The target is an alkylhydroperoxidase from Chloroflexota.

Target sequence: MMQSFRRRIYGSFREMATDLVWPLRHRARLRRAMRGGLVSPQFRERLMMAVTAVNQCRYCASFHTHESARVGLPQNEIRALLAGELALAPEEELPALLFAQHYAERNGRPDPVTRQSLQTTYGAARAEAIETVLRLIRMGNLLGNSTDWLLYKISYGRWGKND

Starting minibinder sequence: MKFKFFRIKNLSDFLEAALEILSYALENGSAYLDFADGDDDYDFDPDDEDGYVLIEFEADIVAYALFPKLFDFLLFPDDGDRYFVLKEN

Backbone model:
């Protein structure tokens, strides 16, 4: 079986190391995003699921399914988010969830106009917090997918593939 | 059946809890866990059993989940102690 690994991974150790260093250098931004009240736990989990649905990290999908349930998201909404569907999400969060999908599709490099629209909608501080959350979950997605890629390669395709 | 409570005050406590939780999950295929976060808005009390949100994690998911919990602990040391709960059979 010669099926290629299609999920997004880190292209190099250097790329991965650069991502892992970022949170250490930006603790104040992380604290504002994760502890500053700008993004509720429910909103954070919806954002993380929206990114995860694009990047298809199985570890992140399973872990955040449980964290989403812990903060009160219903199972039908969780399943919809993982399928890339936003119809059950709160209306006020939709621009951010669409931005989350765009962010993931652009591999963490969103269009400047689309980023500006986020800032116009939520204000500068909340938009920064939203994008910080997306950065964290993308890091988690790529780490998980890179782990699966490694397992897939060393097991000759027996492990690490999630159809 | 019994509950194990892990108070995480430092990295050594984290590593000990993580090893015990992962060992249990590997031996049993899964583990029922509550990874109570350090959020000031969620008051975790080890003496209040009604406050646990026990979720079943398969063993490979347990191994992965410990990473975001370690990440949180290392990056937000001012949030105080963390508490993990493991339900044993």
């Amino acid at each position: 079986m010669m099926q290629s690994f299609r999920r997004r991974i880190y292209g190099s150790f250097r790329e991965m190391a650069t991502d892992l260093v970022w949170p250490l250098r930006h603790r104040a931004r992380l604290r504002r995003a994760m502890r500053g009240g700008l993004v509720s736990p429910q909103f954070r989990e919806r954002l993380m699921m929206a990114v995860t649905a694009v990047n298809q990290c199985r570890y992140c999908a399973s872990f955040h399914t449980h964290e989403s349930a812990r903060v009160g998201l219903p199972q039908n909404e969780i399943r919809a988010l993982l399928a890339g569907e936003l119809a059950l999400a709160p209306e006020e969060e939709l621009p951010a969830l669409l931005f989350a999908q765009h962010y993931a599709e652009r591999n963490g490099r969103p269009d400047p106009v689309t980023r500006q629209s986020l800032q116009t909608t939520y204000g500068a501080a909340r938009a920064e917090a939203i994008e910080t959350v997306l950065r964290l979950i993308r890091m988690g997605n790529l780490l998980g997918n890179s782990t699966d890629w490694l397992l897939y390669k060393i097991s000759y395709g027996r492990w690490g593939k999630n159809d | 059946m019994k509950f194990k409570f892990f108070r995480i005050k430092n990295l050594s406590d984290f590593l000990e809890a993580a090893l015990e939780i992962l060992s249990y999950a590997l031996e049993n295929g899964s583990a029922y866990l509550d990874f109570a976060d350090g959020d000031d808005d969620y008051d975790f009390d080890p003496d209040d059993e009604d406050g646990y949100v026990l979720i079943e994690f398969e063993a490979d998911i347990v191994a992965y989940a410990l990473f975001p919990k370690l990440f949180d602990f290392l990056l937000f040391p001012d949030d105080g102690d963390r508490y993990f709960v493991l339900k044993e059979n």

All structures and changes in binding described here were predicted by computer rather than measured in the lab.

With D34F, the first mutant, predicted binding held at about the starting level. D34, on the binder's second strand, had formed a salt bridge with target R70, whereas the phenylalanine only grazed that arginine. Binder Y64 gained packing against target F63, which may have offset the loss. The starting design was kept.

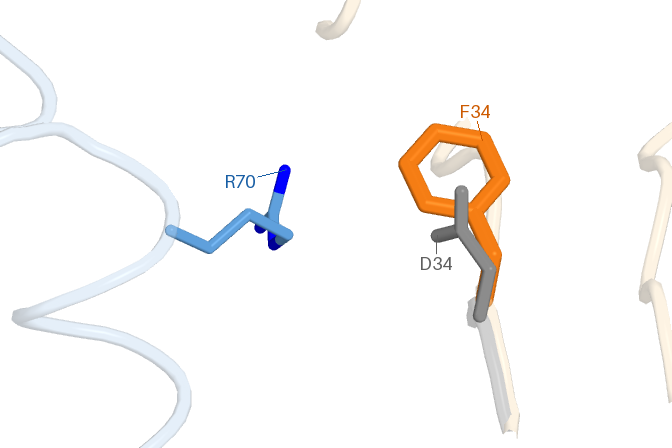
D34F beside target R70, with the old side chain in gray, the new one in orange and the target in blue. Dashes in these pictures mark polar contacts in a single prediction; only those that persist from model to model count as bonds in the text.

There was reason to expect that E58D made binding neither stronger nor weaker. Neither the glutamate nor the shorter aspartate kept up any contact with the target from this spot on the binder's third strand, so there was probably little to gain or lose. The mutation was not kept.

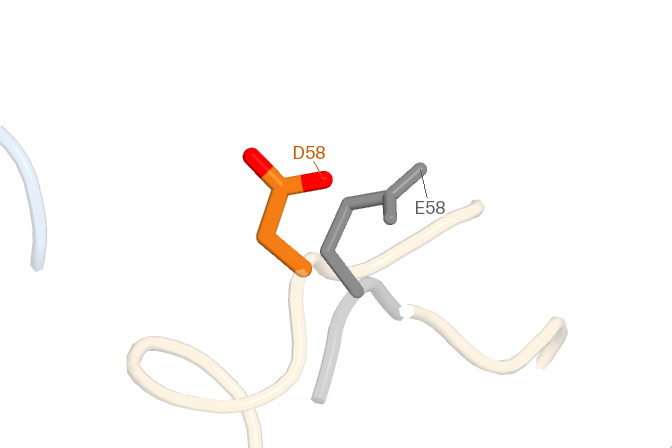
E58D, with no target residue near enough to be drawn.

The D39Y mutant's predicted affinity was higher than that of the starting design. The aspartate, in a binder loop, had made no lasting contact, but the tyrosine lay against target R35 and hydrogen-bonded to its backbone. Tyrosine can suit such a site because it offers both a flat ring and a hydroxyl. Elsewhere, binder D34 and the backbone of binder V53 gained hydrogen bonds to target H66, and binder D40 gained a salt bridge with target R44, so the benefit may have been partly indirect. This became the best design so far.

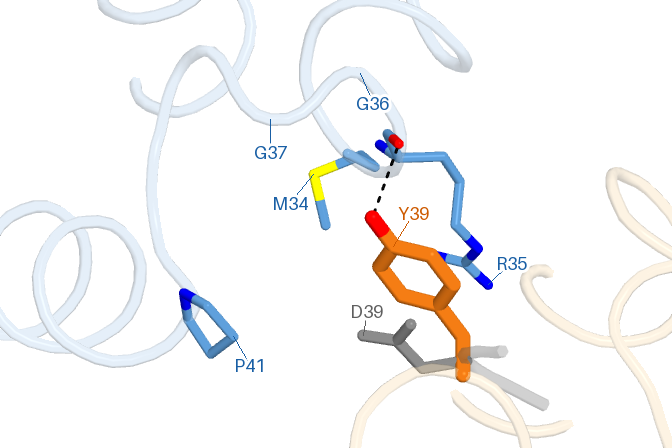
D39Y with target M34, R35, G36, G37 and P41.

Modelled binding worsened when R82A was added to that design. R82, on the binder's fourth strand, had sat near the like charge of target R35, and the alanine had no stable contact. Although that repulsion went away and binder D79 gained packing on target R35, binder D34 and F35 lost hydrogen bonds to target H66, and binder K69 stopped packing against target F63. The arginine may have helped hold the binder in a suitable shape, and it was retained.

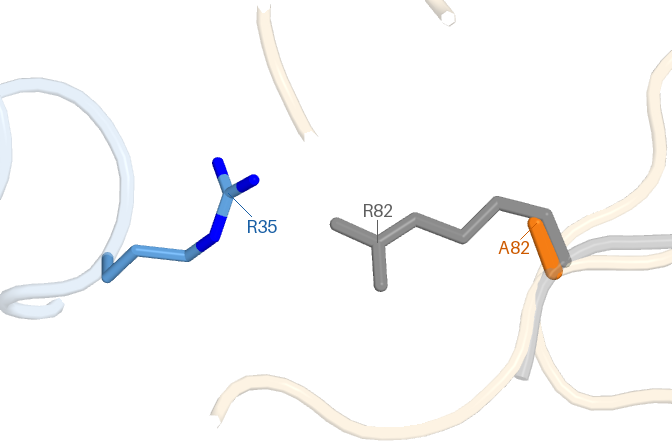
R82A next to target R35.

I61H could be expected to make binding stronger. The isoleucine, on the binder's second helix, had rested against target Y59 and S62. Histidine preserved both contacts, added packing against target R58, and hydrogen-bonded to target R58 and S62. Its binder neighbor D60 also gained a hydrogen bond to target Y59. This polar patch apparently suited a ring that could both fill the space and form hydrogen bonds. I61H was carried forward with D39Y.

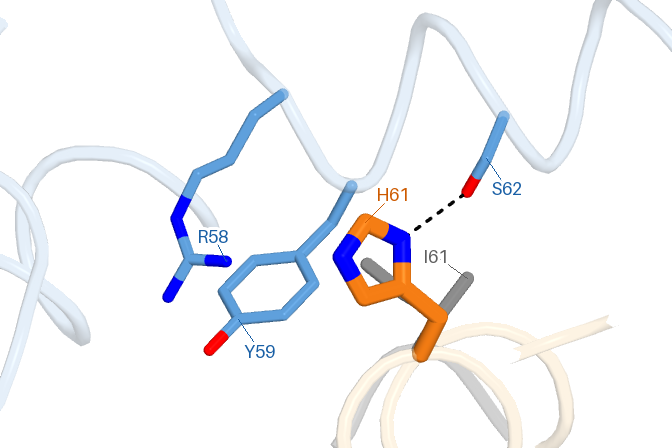
I61H with target R58, Y59 and S62.

For the double mutant Y42D and V53L, computed affinity was lower than for the best design so far. Both positions lay in binder loops. Y42 had leaned on target R70, and the aspartate made no lasting contact despite its opposite charge. V53 had touched target A69 and R70 and made a backbone hydrogen bond to target H66, while leucine kept only the R70 contact. Binder L75 also lost its packing against target P23. Either mutation could have been responsible, and both were dropped.

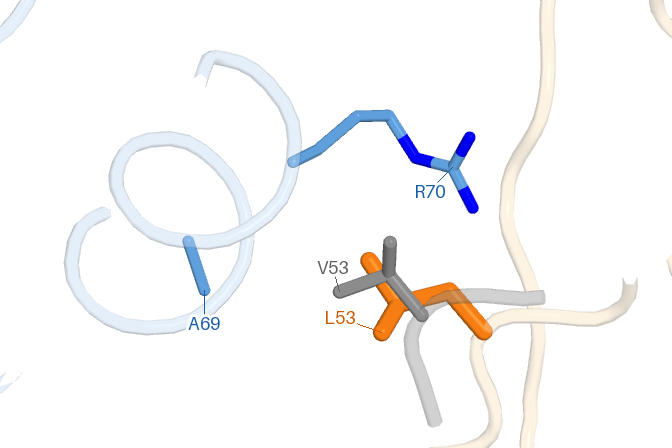
V53L with target A69 and R70.

Predicted binding with F76R worsened sharply. F76, in the loop after the binder's second helix, had nestled against target L30, R31 and R35. The mutant could not be placed reliably on the target, so there were no new contacts to inspect. A likely explanation is that it removed a hydrophobic anchor while bringing a positive charge toward two target arginines. The phenylalanine stayed.

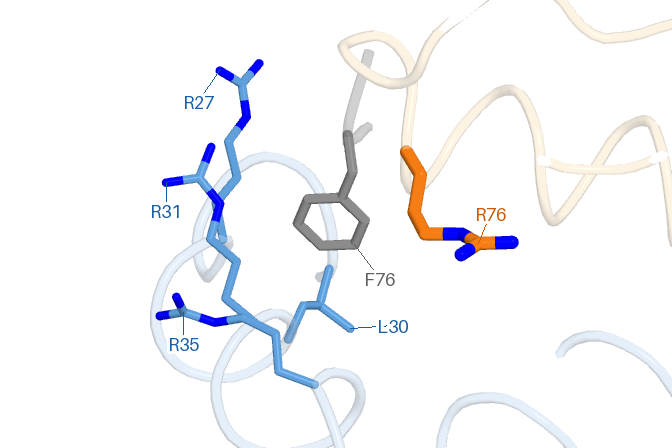
F76R with target R27, L30, R31 and R35.

There were grounds to expect that G51D and I55M together made binding stronger. G51, in a binder loop, had only brushed target R70, whereas D51 made a backbone hydrogen bond to it. On the binder's third strand, I55 had touched only target H66, and the longer, flexible methionine reached along the target helix to S62, T65 and H66. These gains seem to have outweighed the loss of a backbone hydrogen bond from binder F35 to target H66. Neither mutation was tried alone, so the credit belonged to the pair, and both joined the best design so far.

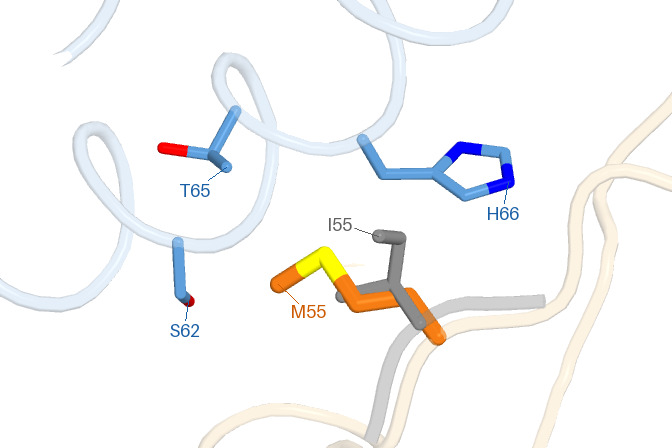
I55M with target S62, T65 and H66.

The mutant combining F57Q and L75E had far lower predicted affinity than the best design so far. F57, on the binder's third strand, had lain against target H66. L75, on its second helix, had contacted target P23, L24 and R27, with a backbone hydrogen bond to R27. No dependable arrangement of the complex emerged for the mutant. Making two hydrophobic contact residues polar plausibly cost too much packing, though their shares could not be separated. Neither mutation was kept.

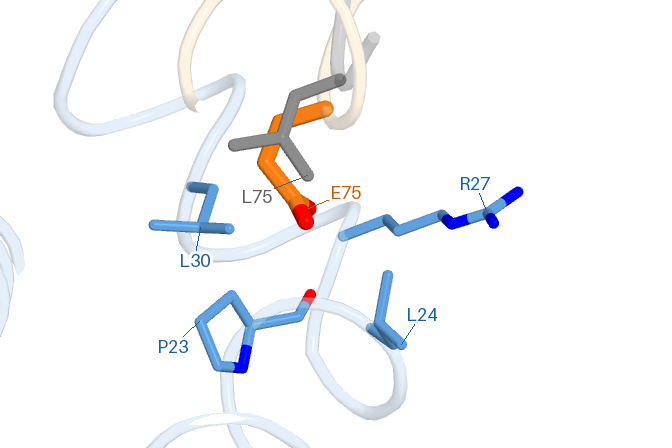
L75E with target P23, L24, R27 and L30.

Binding with Y39Q held steady in the prediction. Glutamine in this binder loop rested against target R35, as the tyrosine had in the best design so far, which suggested that the contact did not need an aromatic ring. With no clear gain, Y39 remained.

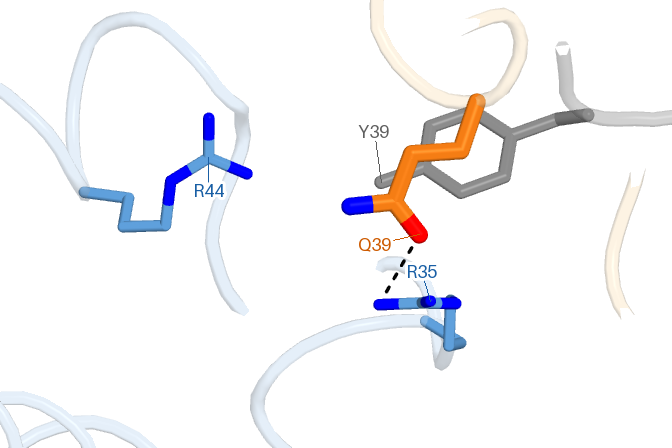
Y39Q with target R35 and R44.

There was reason to expect that M55N with Y64L made binding much weaker. On the binder's third strand, asparagine kept the contact with target H66 but gave up target S62 and T65. On the second helix, binder Y64 had packed against target Y59, C60 and G144 and hydrogen-bonded to the backbone of target G140, while leucine reached only Y59. Binder D60 also lost its hydrogen bond to target Y59. Both shorter side chains covered less of the target, so either or both may have contributed. The pair was discarded.

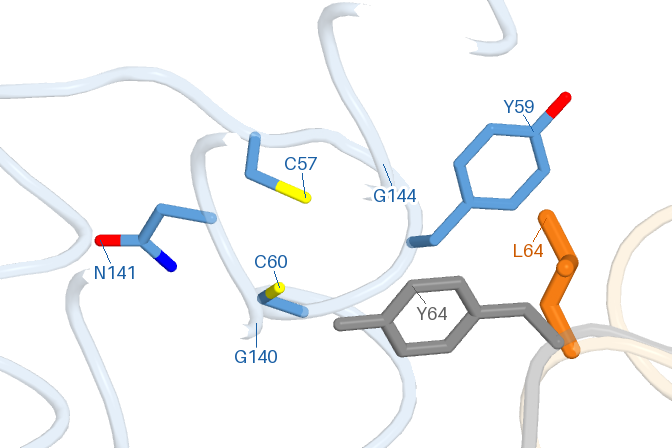
Y64L in the double mutant, with target C57, Y59, C60, G140, N141 and G144.

The Y39D mutant's computed affinity was about the same as that of the best design so far. This restored the binder loop's original aspartate and gave up the packing against target R35. The contacts did not explain why undoing an earlier gain cost so little, though the mutations adopted since may have made this position less important. Y39 was left in place.

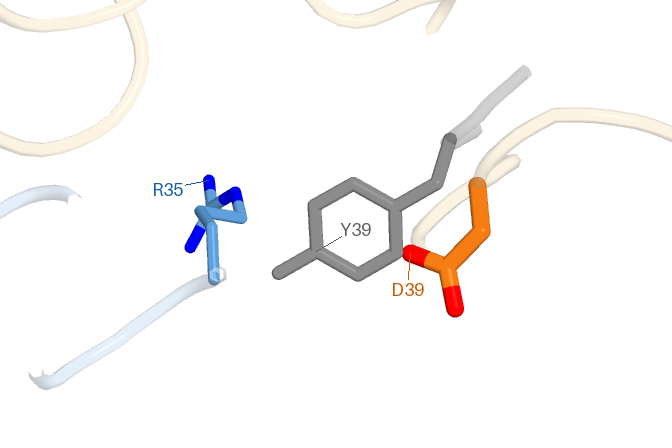
Y39D beside target R35.

Modelled binding with F35D worsened greatly. F35, on the binder's second strand, had packed against target H66. The aspartate gained a salt bridge and a backbone hydrogen bond with target R70, but also sat near the negative charge of target E67. Meanwhile, binder D51 lost its backbone hydrogen bond to target R70, and binder Y39 and V53 lost packing against target R35 and A69, respectively. Repulsion and the lost contacts probably cost more than the new salt bridge supplied, and F35 was retained.

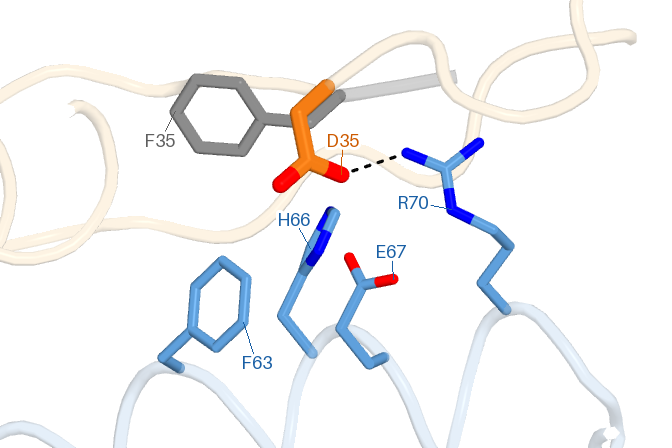
F35D with target F63, H66, E67 and R70.

V53K was expected to leave binding neither stronger nor weaker. Lysine in this binder loop kept the backbone hydrogen bond to target H66 and the packing against target R70, losing only the contact with target A69. The earlier leucine had lost that hydrogen bond, hinting that the backbone mattered here, although Y42D clouded the comparison. V53 stayed.

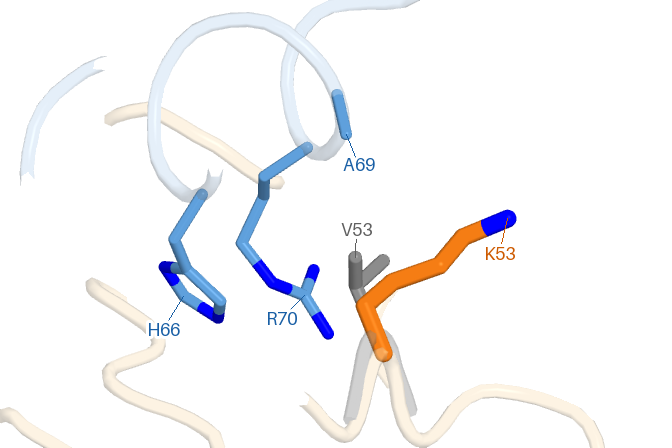
V53K with target H66, A69 and R70.

Compared with the best design so far, the H61W mutant had much lower predicted affinity. Tryptophan on the binder's second helix touched target R58, Y59 and S62, but lacked the histidine's hydrogen bonds to R58 and S62. Next door, binder D60 lost its salt bridge with target R58 as well as its hydrogen bond and packing with target Y59. The bulkier ring appeared to disrupt the whole polar network, and H61 was kept.

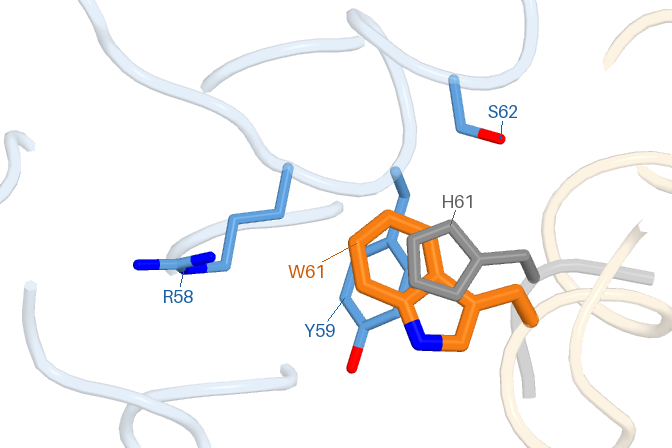
H61W with target R58, Y59 and S62.

Computed binding with L33Y was essentially unchanged. L33, on the binder's second strand, had scarcely reached target H66, whereas Y33 made a backbone hydrogen bond to it, and binder F57 gained a contact with target S62. In exchange, binder F35, M55 and Y64 lost packing against target H66, S62 and G144, respectively. The gains and losses presumably cancelled, and the mutation was not adopted.

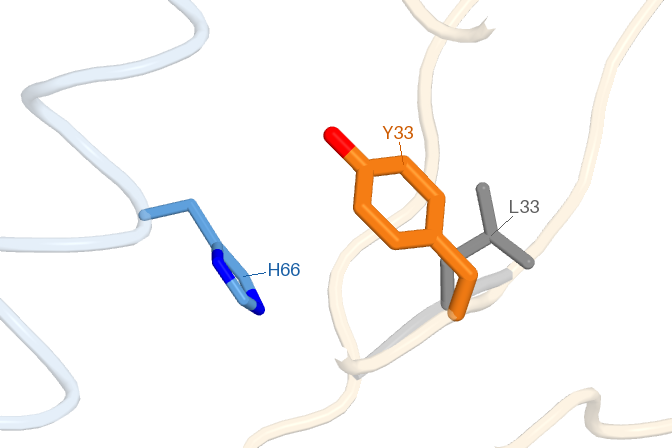
L33Y beside target H66.

There was reason to expect that Y64L alone made binding weaker. Leucine on the binder's second helix again touched only target Y59, giving up target C60 and G144 and the hydrogen bond to the backbone of target G140. Glycines leave a helix backbone exposed, and tyrosine probably had the length and the hydroxyl to take advantage of that. The drop was smaller than for the double mutant, suggesting that M55N had added to the damage there. Y64 was retained.

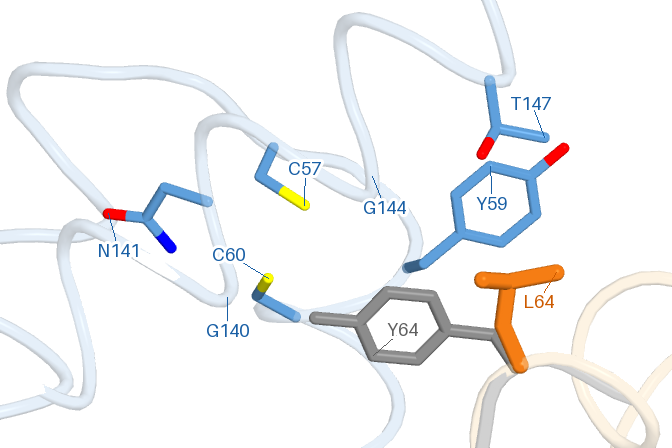
Y64L alone, with target C57, Y59, C60, G140, N141, G144 and T147.

The best design overall carried D39Y, G51D, I55M and I61H. It was predicted to bind far better than the starting design, and its interface was modelled with confidence.

Final sequence: MKFKFFRIKNLSDFLEAALEILSYALENGSAYLDFADGYDDYDFDPDDEDDYVLMEFEADHVAYALFPKLFDFLLFPDDGDRYFVLKEN

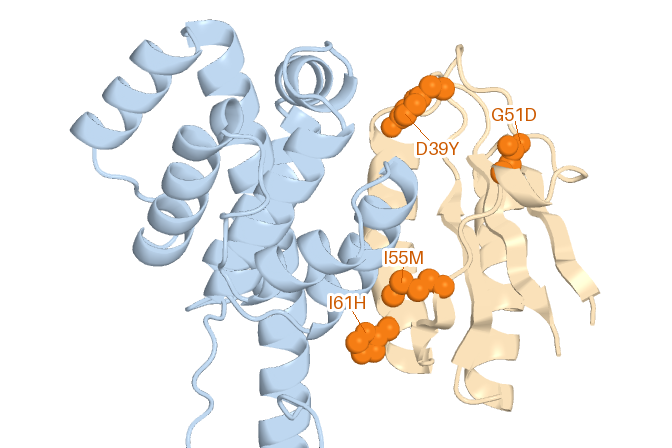
The whole final complex, with the target in pale blue, the binder in pale orange and the side chains that differ from the start as orange spheres.

Taken together, the predictions favored a binder whose second helix made well-fitted hydrogen bonds. That meant histidine at binder position 61, beside D60, facing target R58, Y59 and S62, and tyrosine at position 64 reaching the backbone of target G140. Around target H66 they favored hydrophobic side chains, with phenylalanine at binder position 35 and methionine at 55, the latter adopted together with D51 near target R70. Phenylalanine at binder position 76 suited the patch formed by target L30, R31 and R35. Binder F57 and L75 also looked worth keeping hydrophobic, although they were only changed as a pair. Binder positions 33, 34 and 58 tolerated the mutations tried, as did 39 in the later designs, and 53 accepted lysine.

The predictions disfavored aspartate at binder position 35, arginine at 76, a bulky tryptophan at 61, a shorter nonpolar residue at 64, alanine in place of R82, and Y42D combined with V53L. Although this face of the target is rich in arginines, they favored keeping the binder's aromatic packing over trading it for an opposite charge.